Biochemist: The target is demethylmenaquinone methyltransferase from Actinomycetota, possibly just one domain of it.

Target sequence: MNRPNRAIQSILPSPGEKAQYVQKMFDTISPRYDLVNRLMTMRMDLKWRTFAIAQLGLRPNSLMLDVACGTGDFVRMLGSKNYRVVGIDFSFGMLAASNQHDLIQGDASKLPFKNGSFDGLTCGFALRNFVDLEATLVEMARVLRRGGKVALVEVARPKRPIIKELHGIYFDRIVPAIGAALSSREAYKYLPASTSYLPEENELKALIKRTGFEAVEFKYFMMGAAQVITATKA

Starting minibinder: MEWILKLSSNVFLKFRQDDDGRVRLVSLEILRNPDRRDRLPPRDLIDFIRDALGVDVSVRRRSDGSYDVDVDSDGERYRFRVD

Here is the predicted structure of the unmutated complex.
Amino acid sequence: MNRPNRAIQSILPSPGEKAQYVQKMFDTISPRYDLVNRLMTMRMDLKWRTFAIAQLGLRPNSLMLDVACGTGDFVRMLGSKNYRVVGIDFSFGMLAASNQHDLIQGDASKLPFKNGSFDGLTCGFALRNFVDLEATLVEMARVLRRGGKVALVEVARPKRPIIKELHGIYFDRIVPAIGAALSSREAYKYLPASTSYLPEENELKALIKRTGFEAVEFKYFMMGAAQVITATKA
Amino acid sequence: MEWILKLSSNVFLKFRQDDDGRVRLVSLEILRNPDRRDRLPPRDLIDFIRDALGVDVSVRRRSDGSYDVDVDSDGERYRFRVD
């Protein structure tokens, strides 16, 4: 993305209405952040995202939302499968760094979309970081049409002790620390103390069902270190 | 609530949704980056955005590579030229 030497231009709304100008742009967007993230994750997440997309089973040109899209990995991958994709992320810096268009900066617990707007939805590596997971799942269900498909990719608790230790260090310490060193601190202020791991499968399944989903299935990868969860909007 | 639509690589539109559900345009911000070509979305994706967000945004290309962005918001029409 962004190099120095950017110019910011703001345009007033019509003369009949006074609106607040916002001329300030964050200059925290960095191609360096995306590169570092890929190097540190060793791109293993792309394999899990590929599996998640395959589980959707939707027709070409279906309308997709990627929640917490970051710089747009799912958006790009879904587009390459001939889906029509919109991404949303809370971080403006992530959106500005992306090569993708049709991205939204916004809050996943209050999605700006009408009910039933999407055929499918993806969310990668963000569920454990939402302040209010239940409200977010309710919003995901709300914006999906009946029969719409969701595919969620997230870390899970690994079974082996050594893998569990390395997994925890990698995702809880190394990835955020490197991101913070290479980008604005605002990109990493969202790691709340209340969300280390998602609830256990039975509890999480019950939560997903009561927020408006059915046919909830779990698939685990890397000896339980990662999971893909699929469901259908009831 | 407020949210921002990245319409293209360089064009960002901020909207505000009032408590009654009305959506209005608050501002437009254009990043000028000489090292980055601006990419526009396909027309059918713009139509989808219009429906899903409840905003009326359209884009018209010109022969010189510039384009106009038209936004209808809360009964008012705004037009921006992007070079």

Structural biologist: Every structure and binding outcome here is computed rather than measured.

Biochemist: What does I4Y do, in the binder's first strand?

Structural biologist: It is predicted to destabilize the complex severely. Ile4 rests against the target's Phe92 and forms a backbone hydrogen bond with its Gln105. With tyrosine, no reliable binding arrangement emerges. The long phenolic side chain may be too bulky for a spot where the two backbones meet.

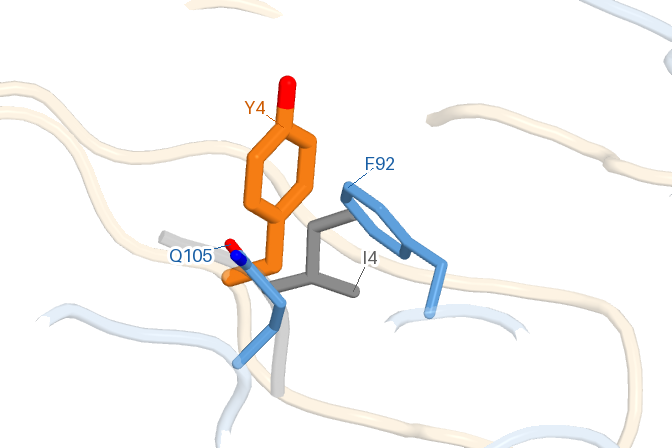
I4Y beside the target's Phe92 and Gln105, with the old side chain gray, the new one orange and target residues blue. In every panel, a dashed line is a polar contact in that particular model; the text goes by what most predictions agree on, which may be fewer bonds.

Biochemist: How about R39E in a loop, together with D51V in the helix?

Structural biologist: The pair is predicted to destabilize the complex greatly. The binder's Arg39 only grazes the target's Asn99, and Asp51 makes a backbone hydrogen bond to the target's Lys114. The mutant cannot be placed reliably. One replacement reverses a charge and the other puts a branched residue ill suited to helices into one, but their effects can't be separated.

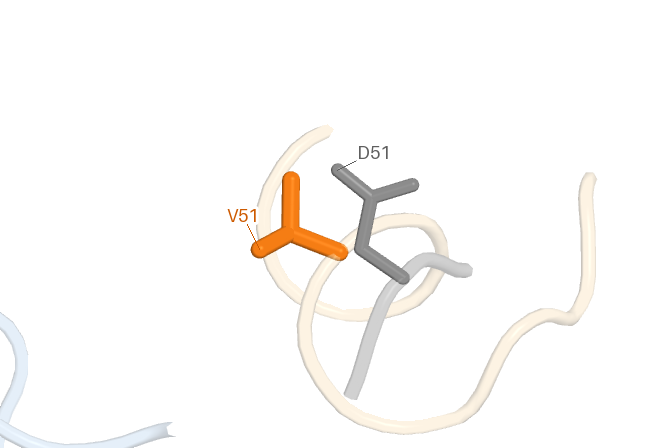
The D51V site, with no target residue near enough to draw.

Biochemist: And K6M with R32S?

Structural biologist: A large destabilization is predicted. The binder's Lys6 hydrogen-bonds to the backbone of target residues Leu95, Ser98 and Gln100, while its own main chain pairs with Asp102 and Leu103. Methionine has similar reach but no amino group to donate to backbone carbonyls, and the mutant's position is uncertain. The binder's Arg32 has no lasting contact, so I suspect the lysine, though both change together.

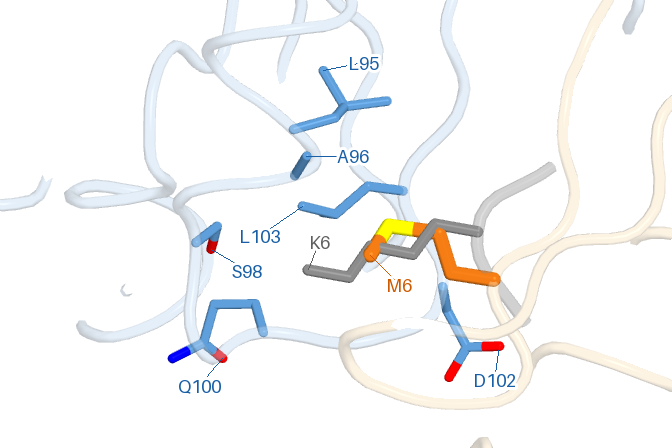
K6M laid onto the earlier design's pose, among the target's Leu95, Ala96, Ser98, Gln100, Asp102 and Leu103.

Biochemist: What happens with R36D and F48W?

Structural biologist: These are predicted to destabilize the complex sharply, leaving no trustworthy arrangement. In the incumbent, still the starting design, Arg36 hydrogen-bonds to the backbone of the target's Ala96, and Phe48 lies on a hydrophobic patch of target residues Leu63, Val86 and Phe118. Aspartate can't donate that bond, and tryptophan could crowd the patch. Either might be responsible.

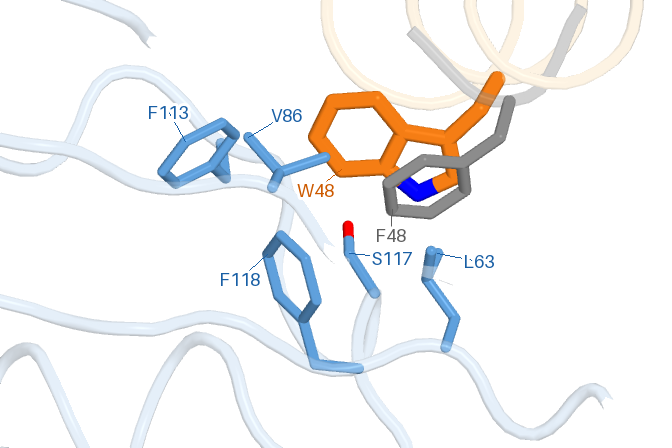
F48W with the target's Leu63, Val86, Phe113, Ser117 and Phe118.

Biochemist: Take E29L in the third strand, with I49M in the helix.

Structural biologist: This mutant is predicted to stabilize the complex, and it becomes the incumbent. The binder's Glu29 merely brushes the target's Val22 and Lys24, whereas Leu29 settles against Val22, a natural partner for a nonpolar side chain. Met49 keeps isoleucine's contacts with the target's Val86 and Asp102. The binder also moves on the target, and neither replacement can take the credit alone.

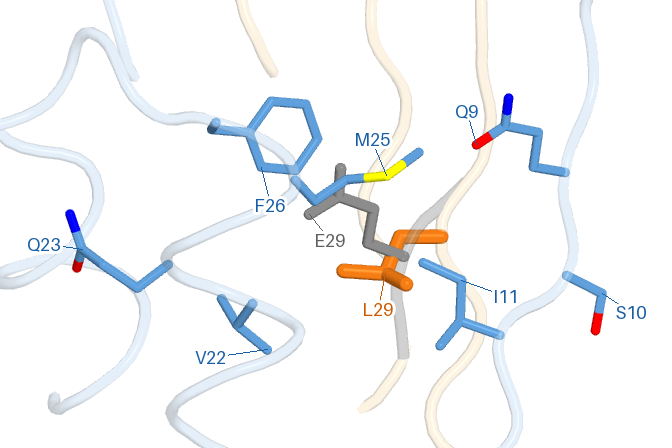
E29L near the target's Gln9, Ser10, Ile11, Val22, Gln23, Met25 and Phe26.

Biochemist: What about its neighbor, L28D?

Structural biologist: Stabilization is predicted, so Asp28 is carried forward. In the incumbent, Leu28 only skims the target's Ile8, and aspartate does the same. Trading a little-used hydrophobic side chain for a charged one is chemically reasonable, but the contacts don't explain the gain.

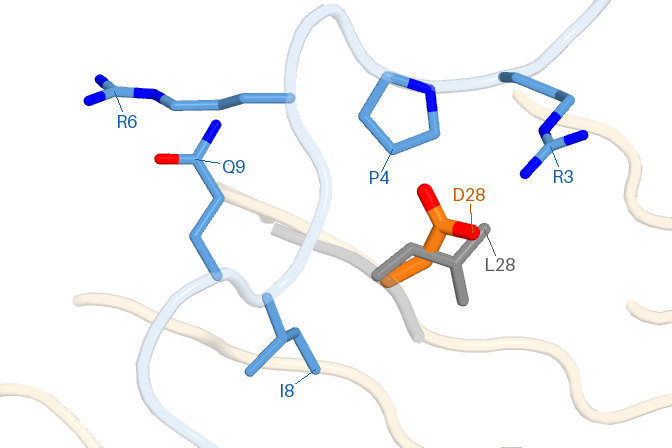
L28D with the target's Arg3, Pro4, Arg6, Ile8 and Gln9.

Biochemist: How does the loop replacement R36A fare?

Structural biologist: It is predicted to destabilize the complex, so the arginine stays. In this incumbent, Arg36 no longer holds a persistent contact with the target, and alanine makes none either. The interface offers no clear reason for the loss.

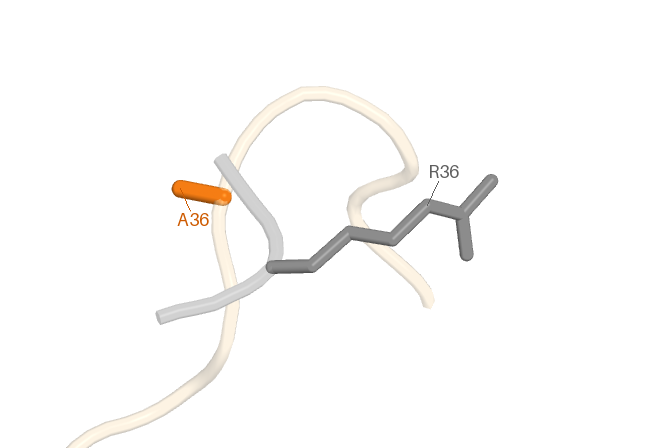
The R36A site, with no target residue within drawing range.

Biochemist: Suppose L29E restores the original glutamate.

Structural biologist: That is predicted to destabilize the complex considerably. Leu29 has lost its hold on the target's Val22 in the incumbent, and neither it nor glutamate engages the target consistently. Repulsion from the binder's neighboring Asp28 is conceivable, but the contacts leave the result unexplained.

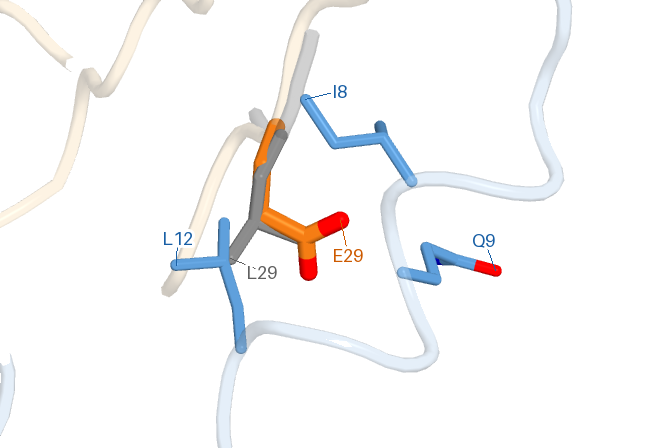
L29E near the target's Ile8, Gln9 and Leu12.

Biochemist: And D44Q, in the loop before the helix?

Structural biologist: The prediction is a strong destabilization. The binder's Asp44 forms a salt bridge with the target's Arg84, and neutral glutamine finds no regular partner. The binder's Pro41 also loses touch with the target's Asp102. I infer that the charge pair helps hold this loop down in the incumbent.

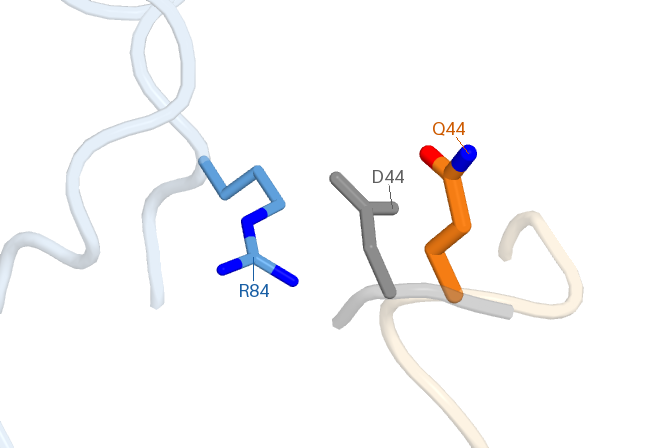
D44Q and the target's Arg84.

Biochemist: Back in the first strand, what does W3L do?

Structural biologist: It is predicted to destabilize the complex heavily. The binder's Trp3 lies against the target's Ile104 and Pro112, and with leucine there is no dependable placement. Leucine is hydrophobic too, so the likely difference is size and shape: a broad, flat indole can cover a proline ring and its surroundings as leucine cannot.

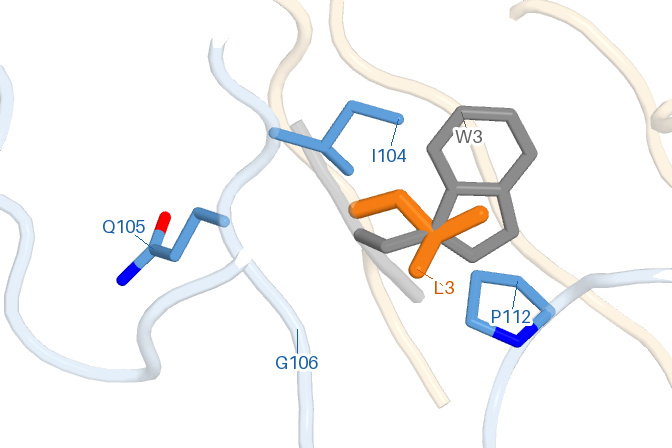
W3L with the target's Ile104, Gln105, Gly106 and Pro112.

Biochemist: What of I4S combined with D28H?

Structural biologist: Together they are predicted to destabilize the complex substantially. Ser4 keeps the backbone bond to the target's Gln105 but gives up its Phe92, and His28 loses aspartate's faint contact with the target's Ile8. The binder repositions. Its Phe48 gains the target's Phe113, but its Lys6 backbone bond and Pro41 contact with the target's Asp102 disappear, as does the Asp44 salt bridge. Alongside the tyrosine result, this suggests that position 4 suits a medium-sized hydrophobic residue, although His28 may contribute.

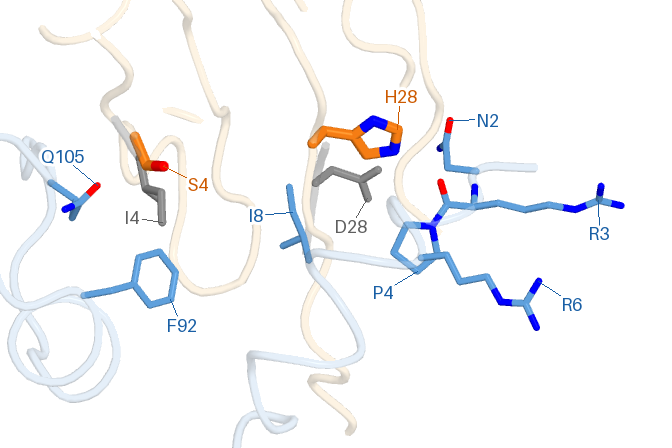
I4S and D28H with the target's Asn2, Arg3, Pro4, Arg6, Ile8, Phe92 and Gln105.

Biochemist: How do K6Y and M49R turn out?

Structural biologist: They are predicted to destabilize the complex drastically, and the binder has no well-defined position. Lys6 threads past the target's Leu95 and Leu103 to bond with its backbone, which a rigid tyrosine would struggle to copy. Arg49 would put a charge where methionine touches the target's hydrophobic Val86, albeit with its Asp102 nearby. Both are plausible causes.

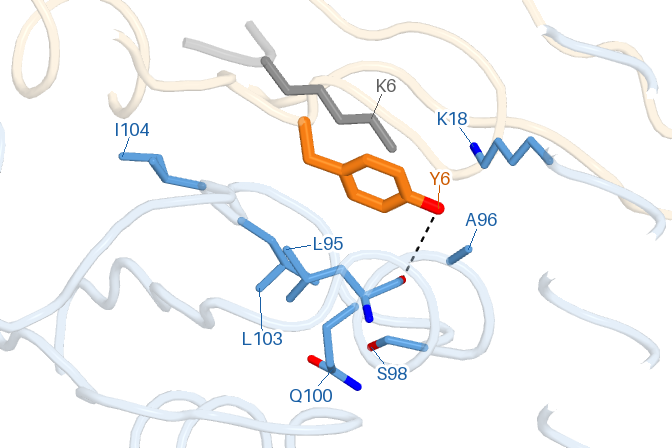
K6Y among the target's Lys18, Leu95, Ala96, Ser98, Gln100, Leu103 and Ile104.

Biochemist: And P41H with A52Y?

Structural biologist: Here a major destabilization is predicted, with no credible arrangement to inspect. The binder's Pro41 nestles against the target's His101 and Asp102, and Ala52 shares a backbone hydrogen bond with the target's Lys114. Histidine could loosen the loop, while tyrosine may not fit where the main chains come so close. The pair doesn't tell us which matters.

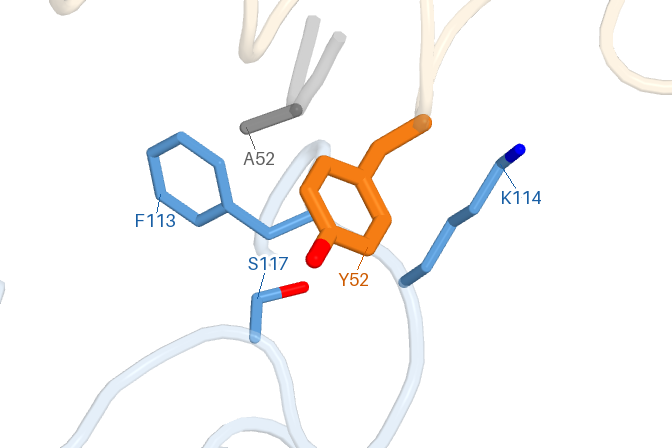
A52Y beside the target's Phe113, Lys114 and Ser117.

Biochemist: What if L29E comes with I46P, just before the helix?

Structural biologist: The combination is predicted to stabilize the complex and becomes the incumbent. Position 29 still has no lasting partner, but Pro46 meets the target's Asp102, which Ile46 does not. As the binder resettles, its Leu31 reaches the target's Phe92, and its Leu40 reaches Asn99 and Gln100. In exchange, the binder's Lys6 loses its bonds to the target's Gln100 and Asp102, and Pro41 leaves Asp102. Since L29E alone is unfavorable on the same background, proline probably drives the gain, perhaps by stiffening the turn into the helix.

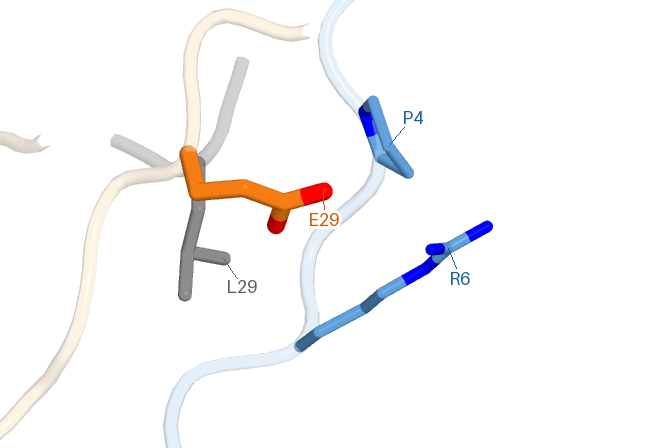
L29E, with the old binder laid onto the new pose, near the target's Pro4 and Arg6.

Biochemist: What about D28L, R36A and R37Q together?

Structural biologist: This mutant is predicted to stabilize the complex, and all its replacements are kept. Leu28 finds a hydrophobic partner in the target's Leu12, where Asp28 has none. Ala36 gives up arginine's hydrogen bonds to the target's Asn99 and Ala97 backbone, and position 37 stays unengaged.

The binder moves again. Its Lys6 gains contact with the target's Ser98, its Phe48 gains Val85, and its Leu31 trades Phe92 for Phe26. Meanwhile, its Ile4 and Met49 lose close contact with the target's Gln105 and Ile104, respectively. No single replacement can be credited, and the earlier results at positions 28 and 36 suggest that their effects depend on context.

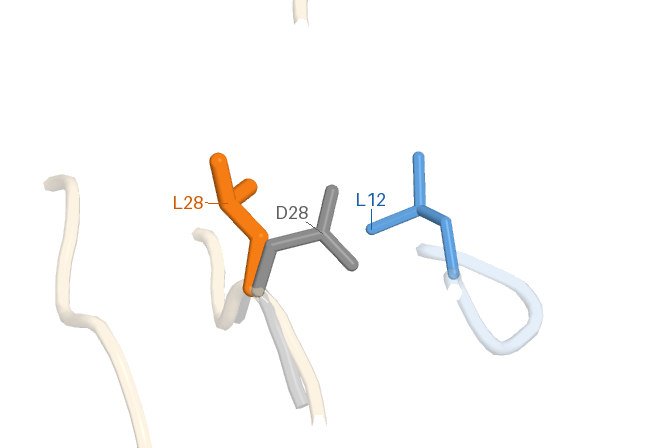
D28L, with the old binder laid onto the new pose, beside the target's Leu12.

Biochemist: Which design comes out best overall?

Structural biologist: That one. It differs from the start by R36A, R37Q, I46P and I49M, and is predicted to form a far more stable complex, with a confidently modelled interface.

Final sequence: MEWILKLSSNVFLKFRQDDDGRVRLVSLEILRNPDAQDRLPPRDLPDFMRDALGVDVSVRRRSDGSYDVDVDSDGERYRFRVD

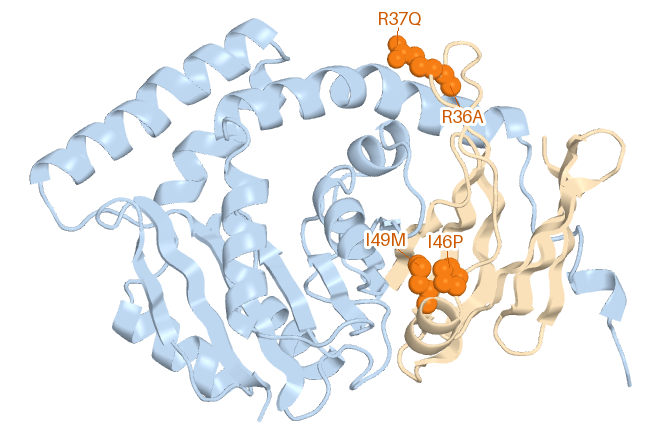
The whole final complex, with the target pale blue, the binder pale orange and side chains that differ from the start as orange spheres.

Biochemist: So what does this target want from a binder?

Structural biologist: The predictions favor a first strand that pairs with the target's backbone at Leu103 and Gln105. It should carry a broad aromatic at position 3 for the target's Ile104 and Pro112, a medium hydrophobic residue at 4 for Phe92, and lysine at 6 for the backbone of Leu95 and Ser98. The binder's Phe12 adds cover over the target's Phe92.

In the helix, they favor nonpolar residues at 48, 49 and 53, facing the target's Leu63, Val86, Ile104 and Phe113, with a small residue at 52 beside Lys114. Proline at 46 appears to suit the preceding loop. That loop's Asp44 matters while it pairs with the target's Arg84, though the final model instead shows a salt bridge from the binder's Arg43 to the target's Asp102. At the edge, the binder's Leu28, Tyr78 and Phe80 cover the target's Ile11 and Leu12.

The predictions argue against shrinking Trp3, making position 4 bulky or small and polar, and, less directly, replacing Lys6 or adding bulk at 48 and 52. Positions 28, 29 and 36 have no fixed preference here, so judge them afresh whenever the binder moves.